# Designing a minibinder for tRNA 2-thiouridine synthesizing protein C

The target was tRNA 2-thiouridine synthesizing protein C from Marinagarivorans.

Target sequence: MQPCDLLFIFRHSPYGSSLGREGLEAALAAGAFEQNMAILFLDDGVFQLISNQAAEAIQRKSHQKMSAALPLFGIDTLYAASDSLKARNLDADATTLDVQLLSTDEIRTLMNSAKTVLSF

Starting binder sequence: SSEEDEKLFKKLREIAEKKHKVLHGEPTEEEEKELDEIVRRQLEKGKRLGLSPVQIALGIFRAIQ

The two are predicted to dock like this:
Amino acid sequence: MQPCDLLFIFRHSPYGSSLGREGLEAALAAGAFEQNMAILFLDDGVFQLISNQAAEAIQRKSHQKMSAALPLFGIDTLYAASDSLKARNLDADATTLDVQLLSTDEIRTLMNSAKTVLSF
Amino acid sequence: SSEEDEKLFKKLREIAEKKHKVLHGEPTEEEEKELDEIVRRQLEKGKRLGLSPVQIALGIFRAIQ
Repeated sequence: MQPCDLLFIFRHSPYGSSLGREGLEAALAAGAFEQNMAILFLDDGVFQLISNQAAEAIQRKSHQKMSAALPLFGIDTLYAASDSLKARNLDADATTLDVQLLSTDEIRTLMNSAKTVLSF
Repeated sequence: SSEEDEKLFKKLREIAEKKHKVLHGEPTEEEEKELDEIVRRQLEKGKRLGLSPVQIALGIFRAIQ
């Protein structure tokens, strides 16, 4: 796990509010200017890693398309909280993005080592 | 400086085009003009408000749907 200057924490589902979209847009904008950054998917934010087949797919497809573009914007260090996935009965092997799973202790170390933390 | 402004415009225009391509594919001629206008307006606004380049890019991202 590498130290970073800017850590984005995504805590919200892509459904029901704009916070998932706002966080993703902010991260993409920052990544475009070659910041040393990482994203941590935590709590309900882990739902951003799961494909959804519901009837309201159009807005979710746009979010998934932009999430898949993270490497194109220079963002390739992605973490997910192992306990958040387990608590929600989500399969870590079925995530839509290539994430490294972190324990609670690893997350604490990551948050303490980042120069700036932005939570969405 | 005018030279720094032109470099920033080019960077922001690249960013705008990347988002458009991810969502909608290759822009048409009309869409290219719209992307130019969005970036121009957001850059001008950002200069007036003292925004950083990342803050200006965020405004551009929000304007491209």

None of these binders was made or assayed; all structures and effects on binding are predictions.

## Helix 1 beside target residues K65 to F73

The first design combined binder mutations V22L and V54A and ranked lower than the starting sequence, which remained the current lead. V22, on helix 1, had rested against target K65, M66 and A69, and V54, on helix 3, against target A29, A30 and F33. The variant could not be placed reliably on the target. Crowding by leucine, lost packing with alanine, or both may have been responsible.

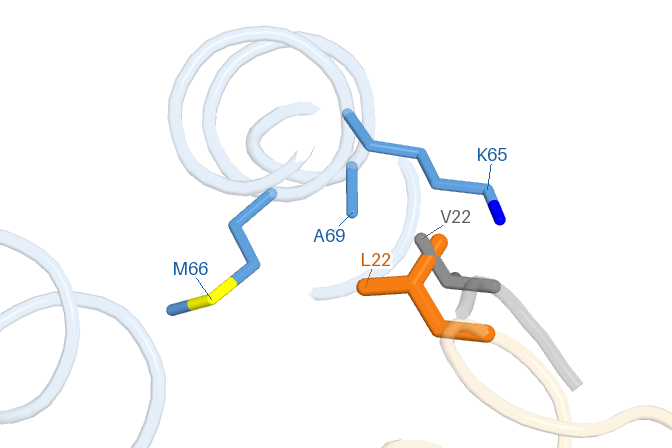
Binder mutation V22L beside target K65, M66 and A69, with the old side chain in gray, the new one in orange and target residues in blue. Only one of the repeated predictions is pictured each time, with dashes for its possible hydrogen bonds; the text follows the consensus of the predictions, so the two can differ.

Binder mutation K18A came out behind in the prediction. The lysine had hydrogen-bonded to the backbone of target L72 and lain against target F73. No dependable complex emerged, but a methyl side chain offers neither lysine's hydrogen-bond donor nor its long nonpolar stem, so both interactions probably suffered.

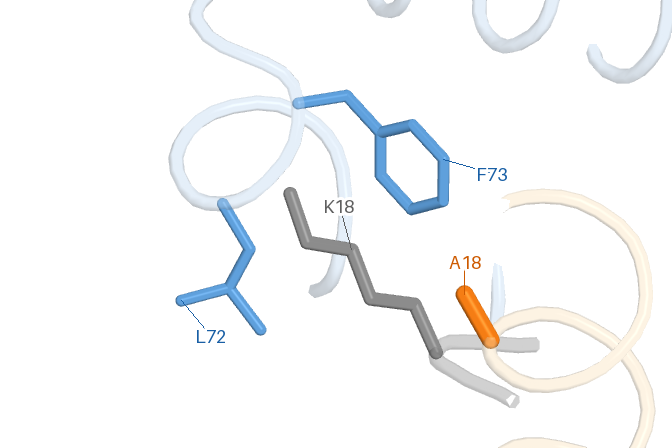
Binder mutation K18A with target L72 and F73.

With V22M, the binder was less likely to bind, by the model. Its position on the target was uncertain, leaving methionine's contacts unknown. Compact valine may fit the surface formed by target K65, M66 and A69 better than a longer side chain, a reading also consistent with the earlier design containing leucine.

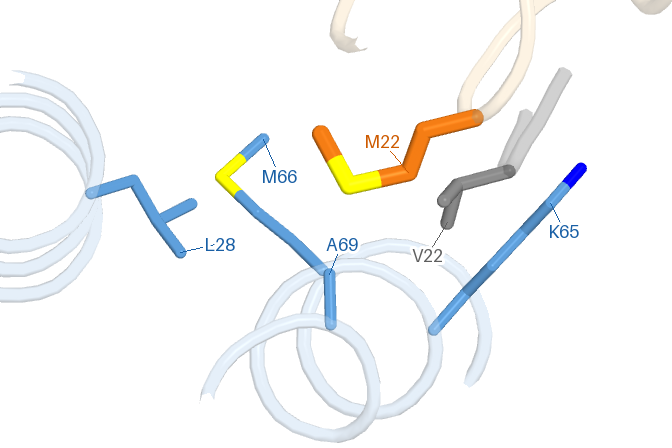
Binder mutation V22M with target L28, K65, M66 and A69.

## Both helices along target residues E25 to Q35

P53I, on binder helix 3, ranked lower. Isoleucine touched target F33 just as proline had, but the neighboring binder residue V54 lost its contact with that ring. The substitution may therefore have disturbed the local fit while preserving its own contact.

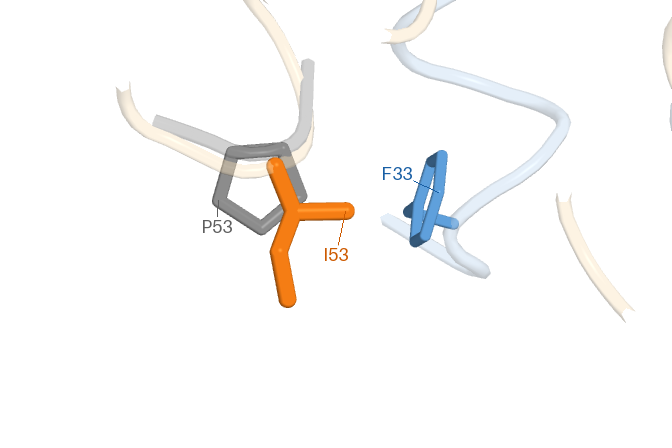
Binder mutation P53I beside target F33.

The binder's A57P mutation was predicted to be severely damaging. Alanine had sat against target A29, and the variant had no well-defined binding arrangement. Proline lacks the backbone amide hydrogen needed for helical hydrogen bonding, so it plausibly distorted helix 3.

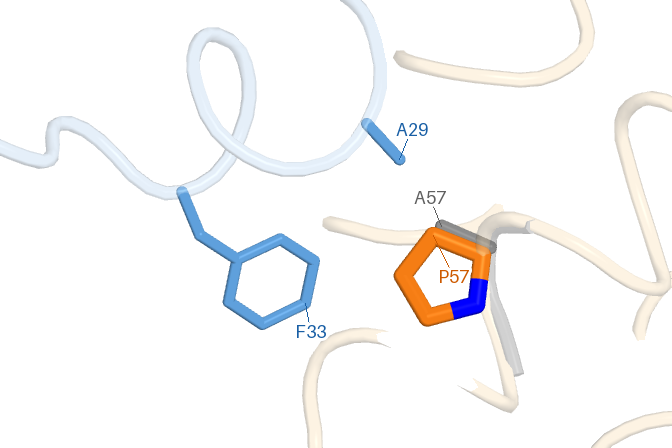
Binder mutation A57P with target A29 and F33.

A design pairing K11I and K19I on binder helix 1 came out behind. K11 had hydrogen-bonded to the backbone of target A32 and touched target F33, while K19 had formed a salt bridge with target E25 and leaned on target M66. The new contacts could not be established. Isoleucine can make neither polar interaction, but the cost could not be assigned to either mutation alone.

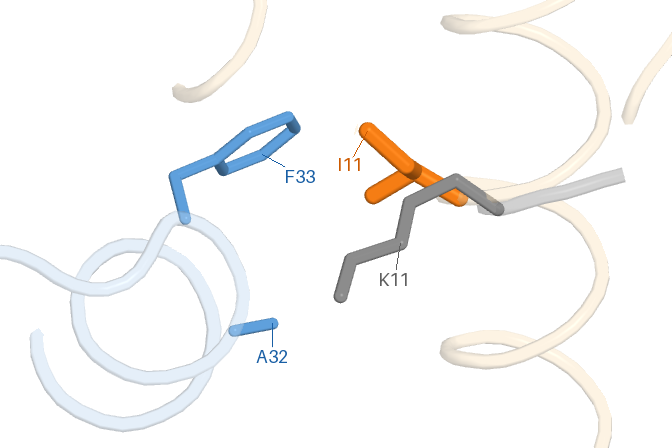
Binder mutation K11I with target A32 and F33.

A design pairing binder mutations K19E and V54I came out ahead, and both were carried forward in the current lead. I54 kept valine's contacts with target A29, A30 and F33 and also reached target Q35. E19 gave up the salt bridge to target E25 and only grazed target L28, M66 and F73. Elsewhere, binder Q65 gained a hydrogen bond to target E25, and binder V22 lost touch with target M66. Fuller packing by the larger isoleucine and the new hydrogen bond could each have helped, although neither mutation was examined alone.

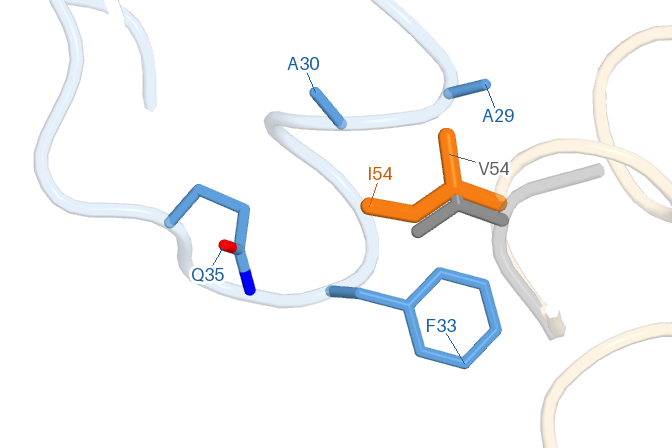
Binder mutation V54I with target A29, A30, F33 and Q35.

## Around the target's aromatic residues F73 and F33

K18E put the binder far behind the current lead in the prediction. The hydrogen bond to the backbone of target L72 disappeared, and contact with target F73 became marginal. Charged glutamate cannot donate a hydrogen bond to a backbone carbonyl. Together with K18A, this suggested that the position needed both reach and a donor.

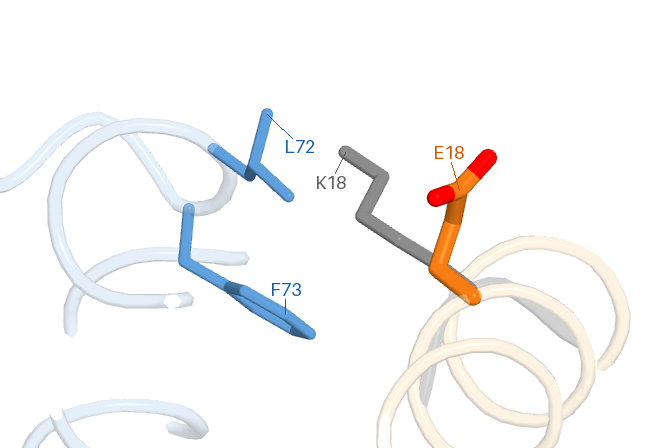
Binder mutation K18E with target L72 and F73.

The combination of I54K and R62M on binder helix 3 ranked much lower. I54 had covered target A29, A30, F33 and Q35, whereas R62 had only skimmed target E22 and E25. No trustworthy placement was found for the variant. Putting a charge on a largely nonpolar patch may have been costly, as may removing a positive charge near the target's glutamates.

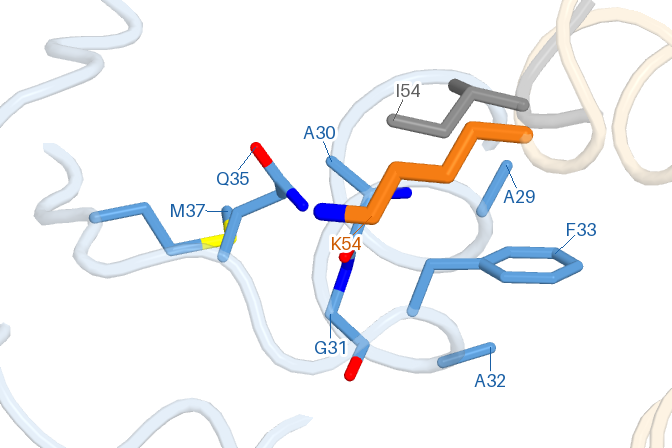
Binder mutation I54K, overlaid on the earlier design's pose, with target A29 through F33, Q35 and M37.

F61Y made the binder far less likely to bind, by the model. Phenylalanine had nestled against target E25, L28, A29 and F73, but tyrosine's contacts remained unresolved. Tyrosine adds only a hydroxyl group, so this mostly hydrophobic site may have lacked either room or a hydrogen-bond partner for it.

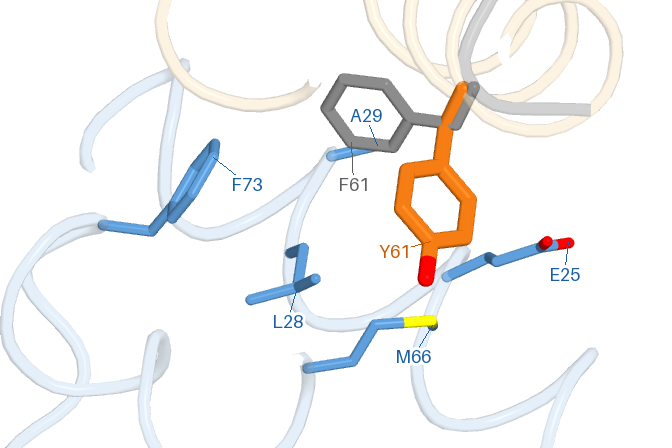
Binder mutation F61Y, overlaid on the earlier design's pose, with target E25, L28, A29, M66 and F73.

## Binder positions 15, 19 and 57

Binder mutation E19I was predicted to be strongly damaging. Glutamate had lightly brushed target L28, M66 and F73, while isoleucine settled against F73 alone. These contacts did not explain so large a decline, but hydrophobic character by itself was evidently not enough here.

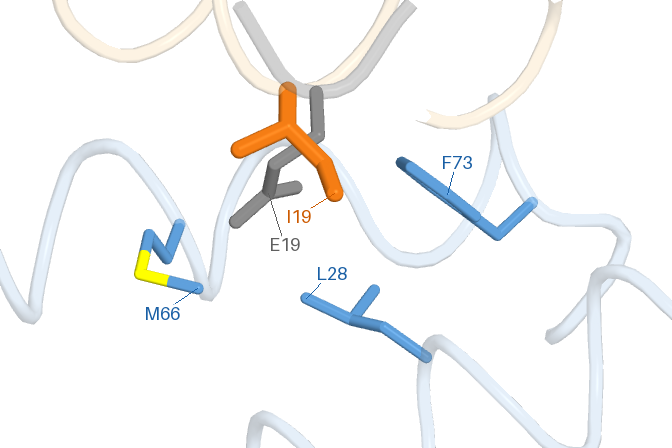
Binder mutation E19I with target L28, M66 and F73.

The design carrying I15H ranked far below the current lead. Binder I15 had lain against target A32 and F33; histidine instead hydrogen-bonded to the backbone of target L28 and touched target G31, A32 and F73. Binder V22 also gained contact with target M66 and F73. However, binder K11 and K18 lost their hydrogen bonds to the target backbone, and K11 left target F33. The polar ring seems to have rearranged the interface, displacing interactions worth more than those it added.

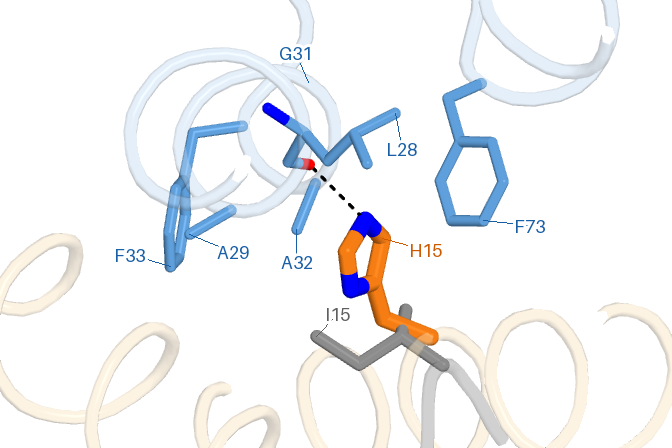
Binder mutation I15H with target L28, A29, G31, A32, F33 and F73.

E19N left the binder behind in the prediction. Asparagine kept faint contact with target L28 and F73 but no longer reached target M66. Its shorter side chain may have covered this surface less well, although such marginal contacts offered little firm explanation.

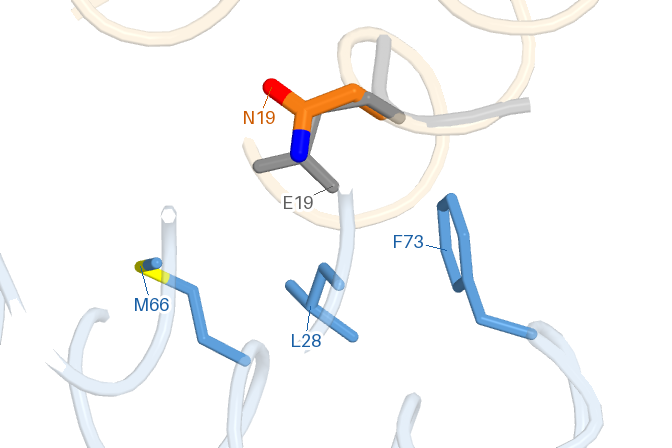
Binder mutation E19N with target L28, M66 and F73.

On binder helix 3, A57K was predicted to be highly damaging. In the current lead, alanine made only glancing contact with target A29 and F33, and the variant could not be positioned with any certainty. Lysine would bring a charge to these nonpolar residues, probably at the cost of some of its contact with water.

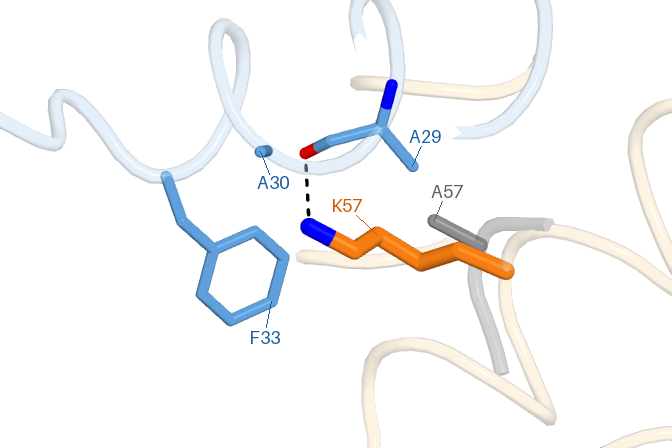
Binder mutation A57K with target A29, A30 and F33.

The binder with E19D ranked much lower. No reliable complex showed what became of glutamate's light contacts with target L28, M66 and F73. Aspartate has the same charge but is one methylene shorter, so negative charge alone did not account for glutamate's standing. Reduced reach or aspartate's weaker preference for helices may have mattered.

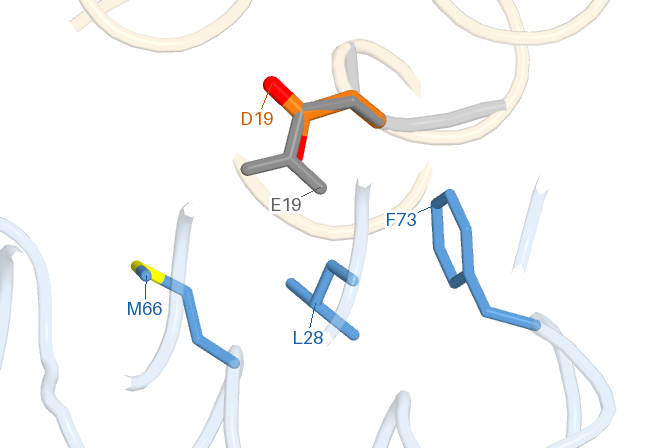
Binder mutation E19D, overlaid on the earlier design's pose, with target L28, M66 and F73.

Binder mutation I15V was predicted to be advantageous and joined K19E and V54I in the current lead. Valine stayed against target A32 but no longer met target F33, and binder F61 lost its contact with target F73. The contacts alone did not explain the gain. A smaller branched side chain might have eased the fit while leaving the hydrogen bonds of binder K11 and K18 intact.

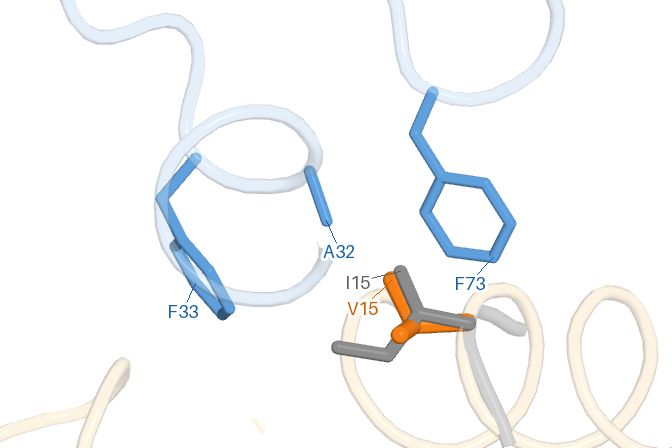
Binder mutation I15V with target A32, F33 and F73.

The design with E19F ranked higher and became the current lead. Where the binder's glutamate had only grazed target L28, M66 and F73, phenylalanine made close contact with each. Its broad aromatic ring probably spanned this hydrophobic patch in a way that isoleucine had not, although isoleucine was tried before I15V was in place.

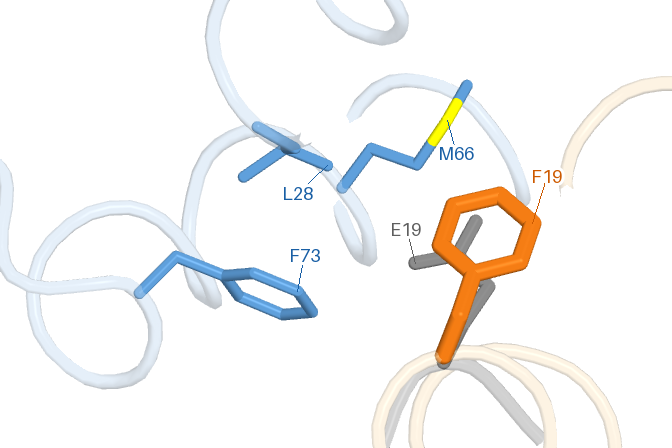
Binder mutation E19F with target L28, M66 and F73.

F19K, which restored the binder's original lysine, came out far behind in the prediction. Lysine touched target M66 and recovered the salt bridge to target E25, and binder V22 and L23 regained contact with that methionine. Yet the ring's packing against target L28 and F73 was gone, as was the hydrogen bond from binder Q65 to target E25. Covering the hydrophobic patch, with Q65 serving the nearby glutamate, appeared to be worth more than this salt bridge.

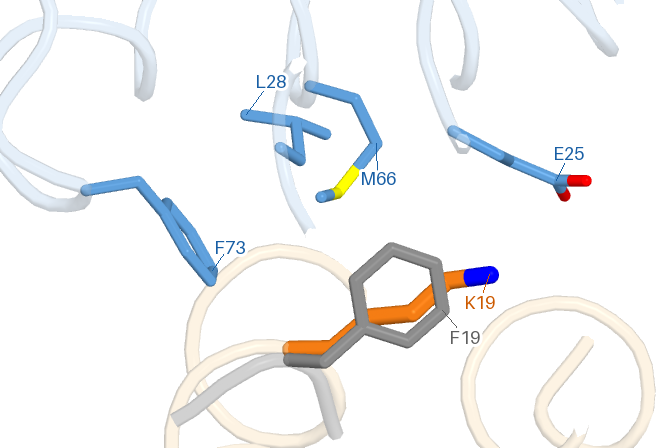
Binder mutation F19K with target E25, L28, M66 and F73.

Binder mutation A57L was predicted to be tolerated, ranking about level with the current lead, and was not carried forward. Leucine turned alanine's slight contact with target A29 and F33 into closer packing, with no evident benefit. The site thus seemed to have room, suggesting that lysine's charge and proline's backbone geometry had mattered more than their size.

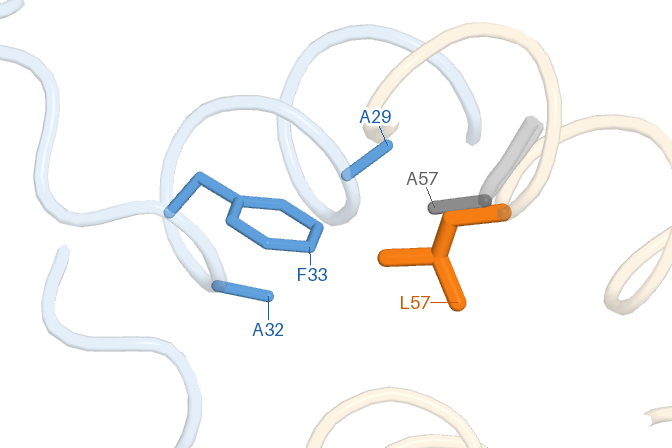
Binder mutation A57L with target A29, A32 and F33.

## The interface as a whole

The best design overall carried I15V, K19F and V54I relative to the starting binder. It ranked far higher than the start, and its interface was predicted with confidence.

Final binder sequence: SSEEDEKLFKKLREVAEKFHKVLHGEPTEEEEKELDEIVRRQLEKGKRLGLSPIQIALGIFRAIQ

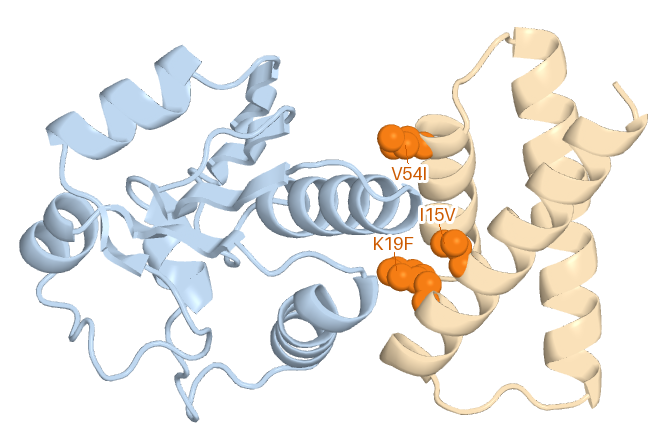
The whole final complex, with the target in pale blue, the binder in pale orange and side chains that differ from the start as orange spheres.

The predictions favored a binder that covered the target's nonpolar helical surface with closely fitting side chains. Phenylalanine suited binder position 19, across target L28, M66 and F73, and position 61, against target L28 and A29. Compact valines suited binder positions 15 and 22. Binder L8, L12, P53 and I54 gathered around target F33, although the support for isoleucine came only from paired mutations.

Among polar interactions, the predictions favored keeping binder K18, and probably K11, as hydrogen-bond donors to the backbone of target L72 and A32, respectively. In the final model, binder R62 formed a salt bridge and Q65 a hydrogen bond with target E25, while binder L23 made a backbone hydrogen bond with target K65.

The predictions argued against proline or lysine at binder position 57, where alanine or leucine served, and against histidine at 15, alanine or glutamate at 18, longer side chains at 22, isoleucine at 53 and tyrosine at 61. Lysine at 54 was also suspect. At position 19 they favored the aromatic ring over every aliphatic, polar or charged alternative tried.